An aspartate on a β-strand of the target, a PqqD family protein from Bacillota, sits in the middle of the site considered here. To one side lies a patch of aromatic and aliphatic side chains, and to the other a helix with polar groups on its surface. The binder is an antibody Fv made of a heavy chain (HC) and a light chain (LC) variable domain.

Target sequence: MYKLNEEKMFYDIADGQAIVINFVTGMYYGASALGSMVLDALMQGKAPKQIVDLIKNNEGCVVDIDQRVERFIAALTEKEIFISDDQPYSQESMGDFVVVDGDYSLELNEFAEVQDLLLADPVHDVEADMGWPRLKEED

Starting design: VH: EVQLVESGGGLVQPGGSLRLSCAASGYTFTSSILHWVRQAPGKGLEWIGGIFPGIGTTIFSPKFKGRFTISADTSKNTAYLQMNSLRAEDTAVYYCARIPGPNNPGYWGQGTLVTVSS VL: DIQMTQSPSSLSASVGDRVTITCRASSSLSSIQVHWYQQKPGKAPKLLIYSDSNLQSGVPSRFSGSRSGTDFTLTISSLQPEDFATYYCQQGDVLLTFGQGTKVEIK

Co-folded model of the target and the binder:
């Protein structure tokens, strides 16, 4: 199964989206709302086929979703974010992925600043002023 | 027994600078992130930033980037919060903290008070 | 603003009451884990519950934590006089987010 490269990477959730932090370089990685769900499923040890099947349960799913998931995982391994080992994938069930606004994008994006990551792909279920803990009057 | 002890707080004029220290003991200092959190009088907890002490990488809340810096000296097991261009709204108790992990209990220091006033 | 919505902001209860405090996450991602802290006036926050439901060593068993979907709950099964305090939820390990706090007052 795929595992997080814990020697270089930390996985976190901020503002409702999955974030990977390379604590050696200081770079942040994020994706779309669907990409956050895929990242989280990989953190739970799910197989790429299980992930594809969950996305396909959406009516009108794009025909190339298998290829998009494959390319997304390839990008993760190229950046050394995830590494594969010989452990079996998790067999636990997951709920279906809900694709918001028909957005099937699965591109991995790299940012030098966490603020740039949060502005690029905000979570659909949050208000526009949601985000990092801060005093409201300061914005 | 994990201990985090903050020091360096006090009274400072607006526009001034102050360096806080967090002395760590009872665990491997480089094994986890050390965080700075503040609390203004009567207010909630506000995250400032953190440091990976072994490699020196820092992470900041966007609010504090540029005015505050975080550093660590692994030979002294001590983290620092350098605060510049201080304002009255920076008056708070400043804590250093370690967040719970799979095999690590969390711990908070006692805090050190910073008062920014003319 | 904040990612965690904590409620209520305050409550009054009697000794012996069951008290429930809730934090709601902005998404249902499985890896979200919430920690609960107690803070008494003039003191540092004290960890009660870590990773949703694990009781910190030395914390009385009347404290418990649970998760249902996006809702994370701290429960005090029988409120004691020493439980008068403010309670915070917190999420994140690198990028920390705190709830606004819940002040528990004894009637």
């Amino acid at each position: 199964m795929y595992k997080l490269n814990e020697e270089k990477m930390f996985y976190d959730i901020a503002d409702g989206q999955a974030i990977v932090i390379n604590f050696v370089t200081g770079m942040y990685y994020g994706a779309s709302a669907l990409g956050s769900m895929v990242l989280d499923a990989l953190m739970q040890g799910k197989a790429p086929k299980q992930i594809v099947d969950l996305i396909k349960n959406n009516e009108g799913c794009v025909v190339d979703i298998d290829q998009r998931v494959e390319r997304f995982i390839a990008a993760l391994t190229e950046k050394e974010i995830f590494i594969s080992d010989d452990q079996p994938y998790s067999q636990e069930s997951m709920g279906d992925f809900v694709v918001v606004d028909g957005d099937y994008s699965l591109e991995l994006n790299e940012f030098a600043e966490v603020q740039d990551l949060l502005l690029a792909d905000p979570v659909h279920d949050v208000e526009a002023d949601m985000g990092w803990p801060r005093l409201k009057e300061e914005d | 027994e994990v201990q985090l002890v903050e020091s360096g707080g006090g009274l400072v004029q607006p526009g001034g600078s102050l360096r806080l220290s967090c002395a760590a003991s009872g665990y491997t200092f480089t094994s986890s992130i050390l965080h700075w959190v503040r609390q203004a009088p009567g207010k909630g907890l506000e995250w400032i930033g953190g440091i990976f002490p072994g490699i020196g990488t820092t992470i900041f809340s966007p609010k504090f980037k540029g005015r505050f810096t975080i550093s660590a000296d692994t030979s002294k097991n001590t983290a620092y919060l350098q605060m510049n261009s201080l304002r009255a709204e920076d008056t708070a108790v400043y804590y250093c903290a370690r967040i719970p992990g799979p095999n690590n209990p969390g711990y908070w220091g006692q805090g050190t008070l910073v008062t920014v006033s003319s | 603003d904040i990612q965690m919505t904590q409620s209520p902001s305050s409550l009054s209860a009697s000794v012996g009451d069951r008290v429930t405090i809730t934090c709601r996450a902005s998404s249902s991602l499985s890896s979200i884990q919430v920690h609960w802290y107690q803070q008494k006036p003039g003191k540092a926050p004290k960890l009660l519950i870590y990773s949703d439901s694990n009781l910190q060593s030395g914390v009385p068993s009347r404290f418990s934590g649970s998760r249902s979907g996006t809702d994370f709950t701290l429960t005090i099964s029988s409120l004691q006089p020493e439980d008068f305090a403010t309670y915070y939820c917190q999420q994140g390990d690198v990028l920390l987010t705190f709830g606004q706090g819940t002040k528990v007052e004894i009637k």

Nothing here rests on a binding measurement; every structure and outcome is predicted. Residues are numbered sequentially along each chain, not by an antibody scheme, and binder residues carry the label HC or LC.

That aspartate is target D12, and the starting model has it hydrogen bonding with the backbone of LC D93, V94 and L95 in CDR-L3. CDR-L1 lies against target I13 and the helix bearing D40 and Q44, while CDR-H2 covers target F23 and Y28. In the framework, HC P62 touches target Q115 and HC K65 forms a salt bridge with target E113. Each trial makes one or more swaps in the best design so far, called the parent sequence, and is judged against it.

Trial 1 is LC S27A+D93L. LC S27 hydrogen bonds to the backbone of target G16, and LC D93 holds target D12 through its backbone while bringing a like charge close to it. What the pair does to predicted binding is weaken it. LC L93 keeps the backbone bond and reaches target F10, but the pose shifts, and both LC position 27 and its neighbour LC S26 lose their hydrogen bonds to G16. Those losses may outweigh any relief from charge repulsion, although the two swaps cannot be judged separately.

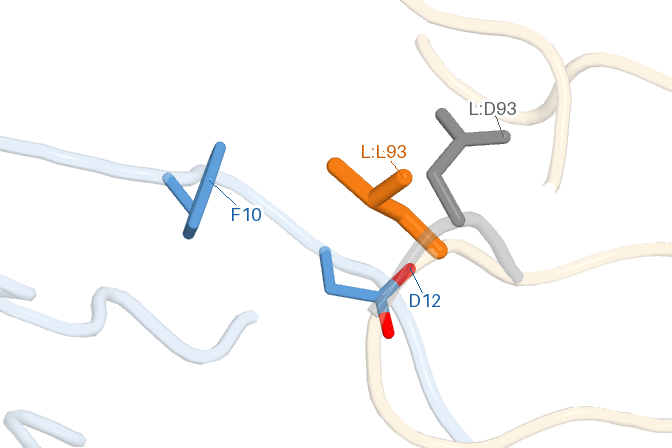
LC D93L beside target F10 and D12, with the old side chain gray, the new one orange and target residues blue. Dashes in these pictures mark polar contacts in a single prediction; the text goes by what most predictions agree on, which may be fewer bonds.

Trial 2 is LC I32W+G92I+L95M. LC I32 rests on target I13, LC G92 grazes target D12, and LC L95 nestles among target A14, I19, I21 and V114. Our calculations indicate that these swaps strongly disfavor complex formation. No reliable pose emerges, so there are no new contacts to read. Crowding from the added bulk is one possible cause.

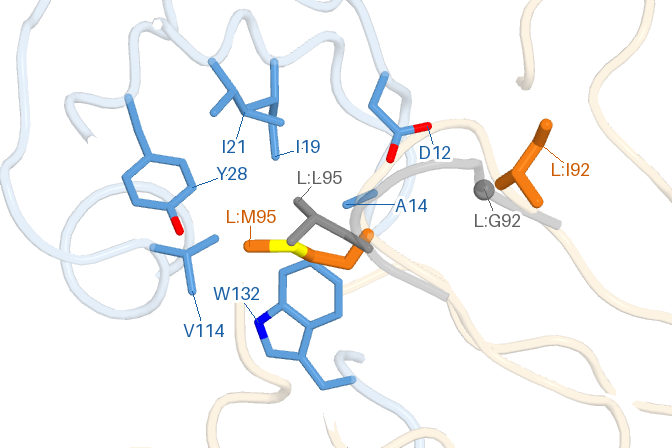
LC L95M and G92I, laid onto the parent pose, with target D12, A14, I19, I21 and V114 among the residues drawn.

Trial 3 is LC L29F+I32P+L95V. LC L29 fits between target I13 and the helix residues S36, M37 and D40, with LC I32 also on I13 and LC L95 in its hydrophobic niche. Within the binder, this change sharply decreases predicted affinity, and the Fv cannot be placed with confidence. All three positions remain nonpolar, which suggests that shape or loop conformation matters as well as hydrophobicity.

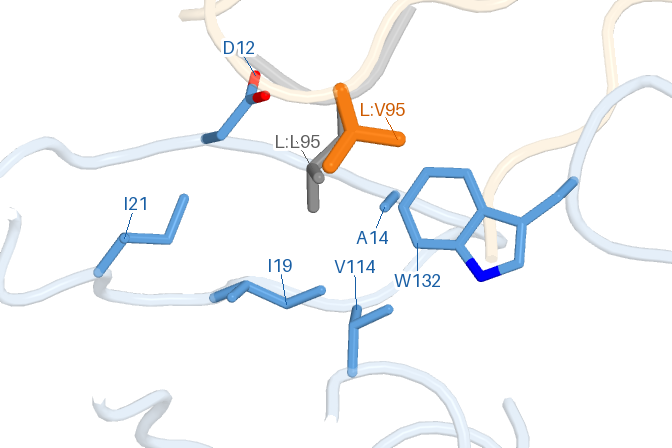
LC L95V, laid onto the parent pose, near target D12, A14, I19, I21, V114 and W132.

Trial 4 is the single swap LC L96Y, at a CDR-L3 position that makes no lasting contact with the target. Its effect on modelled binding is to weaken it greatly, leaving the pose uncertain. Target contacts do not explain this. The leucine may support CDR-L3 or the pairing of the two chains in a way that tyrosine cannot.

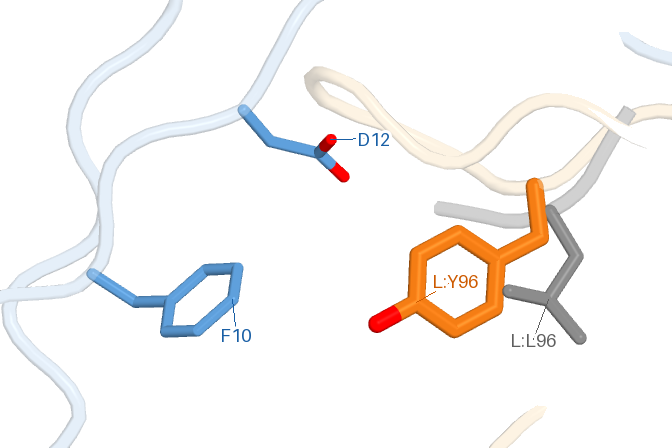
LC L96Y, laid onto the parent pose, with target F10 and D12.

Trial 5 combines HC F52V with LC V94R+T97V. HC F52 leans on target F23, LC V94 touches target F10 and I21 while its backbone bonds to D12, and LC T97 has no steady partner on the target. The calculations indicate that the combination heavily disfavors the complex, and they yield no trustworthy arrangement. A charged arginine against a nonpolar patch and the loss of an aromatic ring beside F23 are both plausible causes.

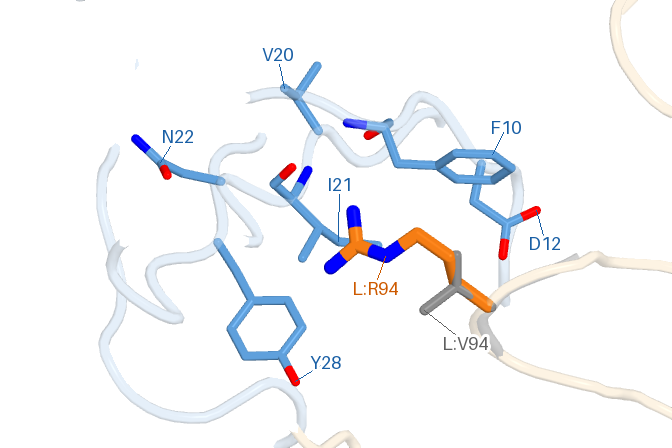
LC V94R, laid onto the parent pose, among target F10, D12, V20, I21, N22 and Y28.

Trial 6 is LC S30A+L95I. LC S30 bonds to target D40 through its backbone, and LC L95 does the same to target D12 while its side chain meets A14, I19, I21 and V114. This change greatly lowers the binder's expected affinity, with no dependable pose. Alanine can in principle keep a backbone bond, so suspicion falls on isoleucine, which branches closer to the main chain than leucine. The trial does not isolate it, however.

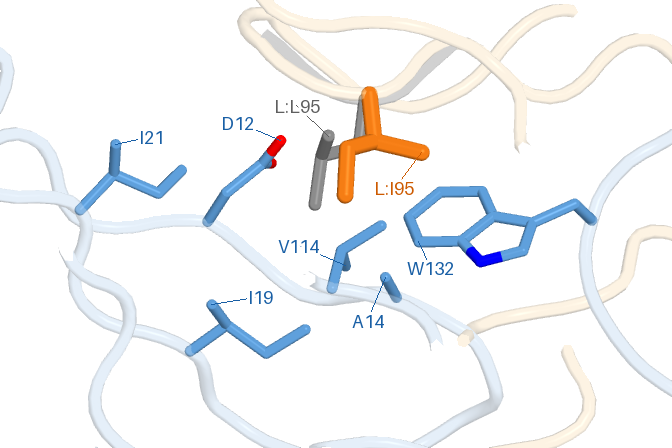
LC L95I, laid onto the parent pose, near target D12, A14, I19, I21, V114 and W132.

Trial 7 combines HC I55M with LC I32E+L95D. The old side chains all make nonpolar contacts: HC I55 with target F23, LC I32 with target I13, and LC L95 with the niche around target A14. What these swaps do to predicted binding is leave it about as it is, and the parent sequence stays. The pose is different, though. HC M55 now meets target Q17, Y28, G30 and F111, LC E32 has no stable contact, and LC D95 sits near the like charge of target D12. A similar outcome in another pose does not show that the original interface tolerates these acids.

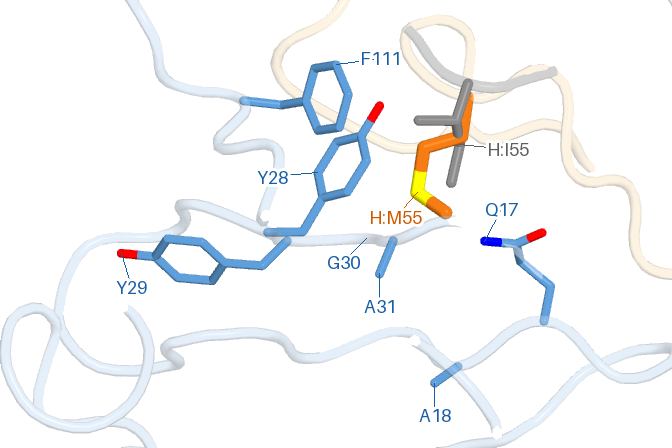
HC I55M, with the old binder laid onto the new pose, near target residues including Q17, Y28, G30 and F111.

Trial 8 is HC I33L+I99V, in CDR-H1 and CDR-H3 respectively. Neither isoleucine touches the target consistently. Our calculations indicate that the pair favors complex formation, and both swaps enter the parent sequence. The new residues make no steady contact either, but LC S26 gains a hydrogen bond to the backbone of target D15. The benefit is presumably indirect, perhaps a small adjustment in how the loops sit.

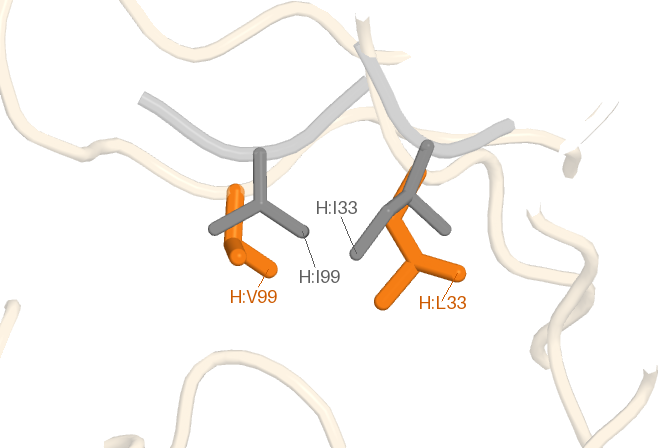
HC I33L and I99V, with no target residue close enough to be drawn.

Trial 9 is LC S31N. In the current parent sequence, this serine touches target I13, bonds to D40 through its backbone, and makes side-chain hydrogen bonds to D40 and Q44. Within the binder, the swap markedly decreases computed affinity. The asparagine still bonds to target D40 and touches Y11, but the backbone bond and the link to Q44 disappear. The pose shifts, and LC S26 and S27 lose their hydrogen bonds to the target's D15–G16 loop. The longer side chain probably pushes CDR-L1 out of position.

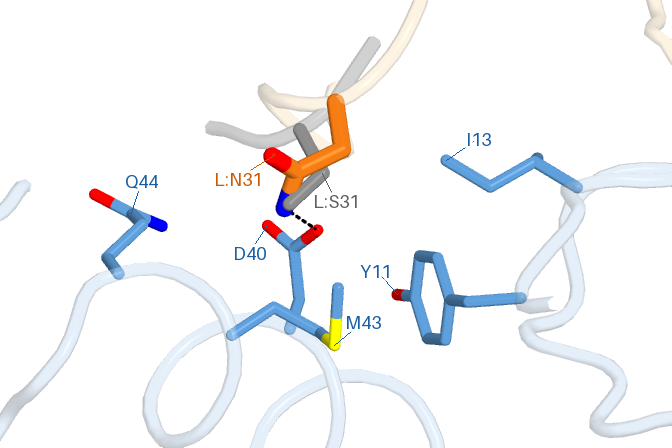
LC S31N with target Y11, I13, D40, M43 and Q44.

Trial 10 is LC L95H. The leucine now contacts target A14, I19 and V114, with its backbone still bonded to D12. What histidine does to predicted binding is weaken it severely, and no convincing pose is found. Because this swap stands alone, it implicates the position directly. A flat, polar ring seems a poor substitute for leucine in this niche.

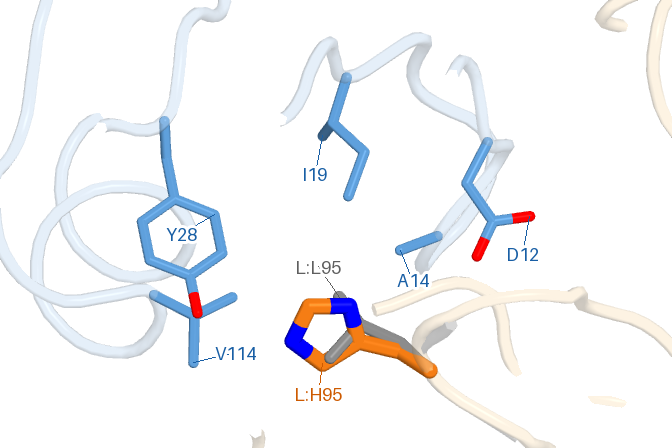
LC L95H, laid onto the parent pose, near target D12, A14, I19, Y28 and V114.

Trial 11 is HC T57I, at a CDR-H2 threonine that only brushes target F23 in the parent sequence. The calculations indicate that isoleucine strongly disfavors association, and the complex has no well-defined geometry. So slight a contact hardly explains the result. Isoleucine may give up a useful hydroxyl without reaching far enough to gain packing in return.

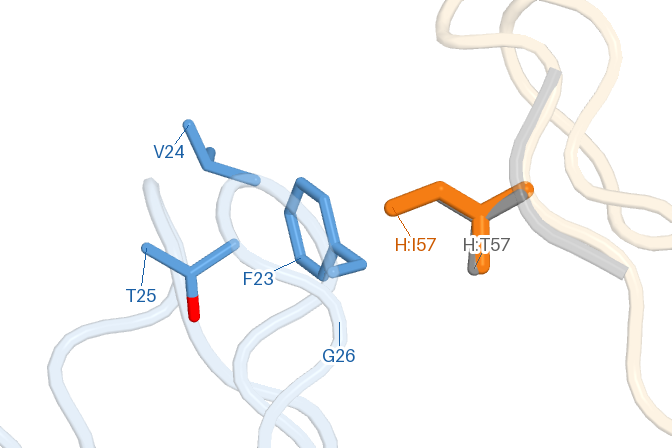
HC T57I, laid onto the parent pose, beside target F23, V24, T25 and G26.

Trial 12 is HC T57W, replacing the same threonine at the edge of target F23. This change greatly increases the binder's predicted affinity and is carried forward. The tryptophan lies against target F10, I21, F23 and Y28, while LC L95 loses touch with target I19. The broad indole ring appears to span an aromatic patch that neither threonine nor isoleucine can cover. One unfavorable swap is therefore thin evidence for abandoning a position.

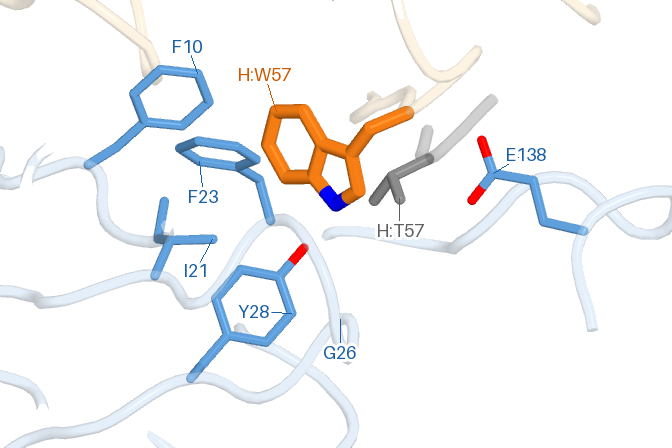
HC T57W with target F10, I21, F23, G26, Y28 and E138.

Trial 13 is LC L29K+D93Y+L95Y. LC L29 is surrounded by target I13, Q17, S36, M37 and D40. LC D93 and L95 make backbone bonds to target D12, and the latter now touches target A14 and W132. The effect of this set on modelled binding is to weaken it. The Fv adopts another pose, in which LC K29 has no steady contact, LC Y93 hydrogen bonds to target Y28 and E113, and LC Y95 rests on target F10. These new contacts apparently fail to repay the lost helix packing and bonds to D12.

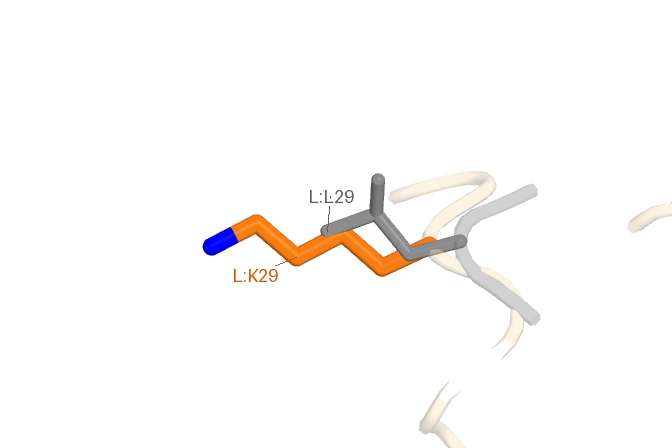
LC L29K, with the old binder laid onto the new pose and no target residue close enough to be drawn.

Trial 14 combines HC F52Y+I55H with LC S30M. HC F52 touches target F10 and F23, HC I55 touches F23, and LC S30 lies against target Q44 with its backbone bonded to D40. Our calculations indicate that these swaps favor complex formation, and all three are kept. The earlier contacts persist, and LC M30 also reaches target M94. That added nonpolar contact may account for the gain, but the HC swaps could contribute too.

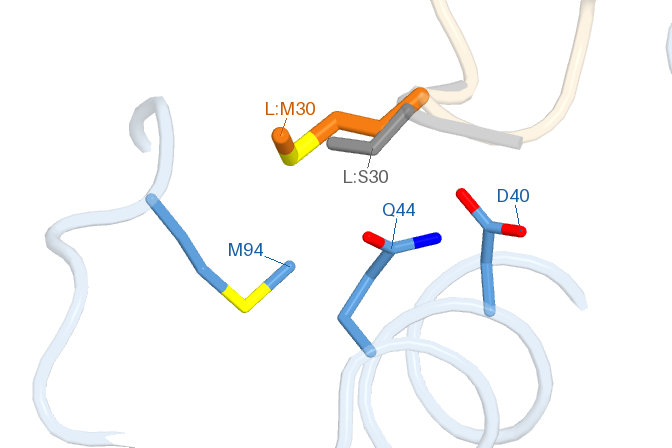
LC S30M with target D40, Q44 and M94.

The best design overall is the product of trial 14, carrying HC I33L+F52Y+I55H+T57W+I99V and LC S30M. It is predicted to bind far better than the starting design. Its interface is modelled with confidence and includes HC L33 against target F10 and LC I2 against target D15.

Final design: VH: EVQLVESGGGLVQPGGSLRLSCAASGYTFTSSLLHWVRQAPGKGLEWIGGIYPGHGWTIFSPKFKGRFTISADTSKNTAYLQMNSLRAEDTAVYYCARVPGPNNPGYWGQGTLVTVSS VL: DIQMTQSPSSLSASVGDRVTITCRASSSLMSIQVHWYQQKPGKAPKLLIYSDSNLQSGVPSRFSGSRSGTDFTLTISSLQPEDFATYYCQQGDVLLTFGQGTKVEIK

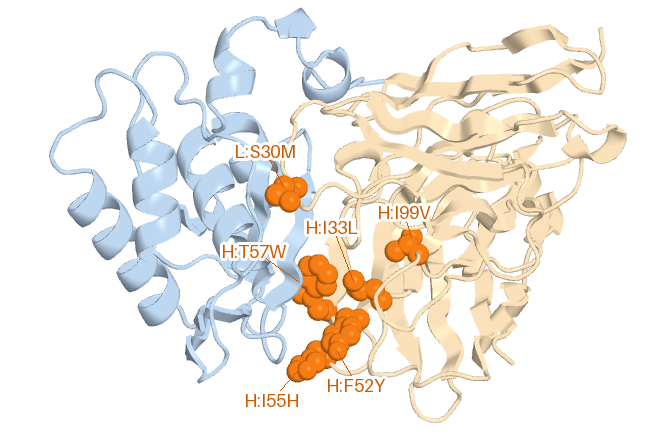
The whole final complex, with the target pale blue, the binder pale orange and side chains that differ from the start as orange spheres.

For this target, the predictions favor a binder that holds target D12 with the backbone of LC positions 93 to 95, with a small nonpolar valine at LC 94 and leucine at LC 95. Around target I13 and the helix, they favor aliphatic side chains at LC 29 and 32 and a compact serine at LC 31 that bonds to target D40 and Q44. Serines at LC 26 and 27 secure the target's G16 loop, and LC 30 has room for a long nonpolar methionine. The clearest gain comes from a large aromatic side chain, tryptophan, at HC 57, covering target F10, I21, F23 and Y28, with rings at HC 52 and 55 alongside.

The single swaps to avoid are LC S31N, L95H and L96Y, and HC T57I. Combinations that add charge or alter shape at the LC's nonpolar contacts also bring no predicted gain, and they unsettle or change the pose. The models favor preserving the close fit of the LC while extending packing over the aromatic patch beside it.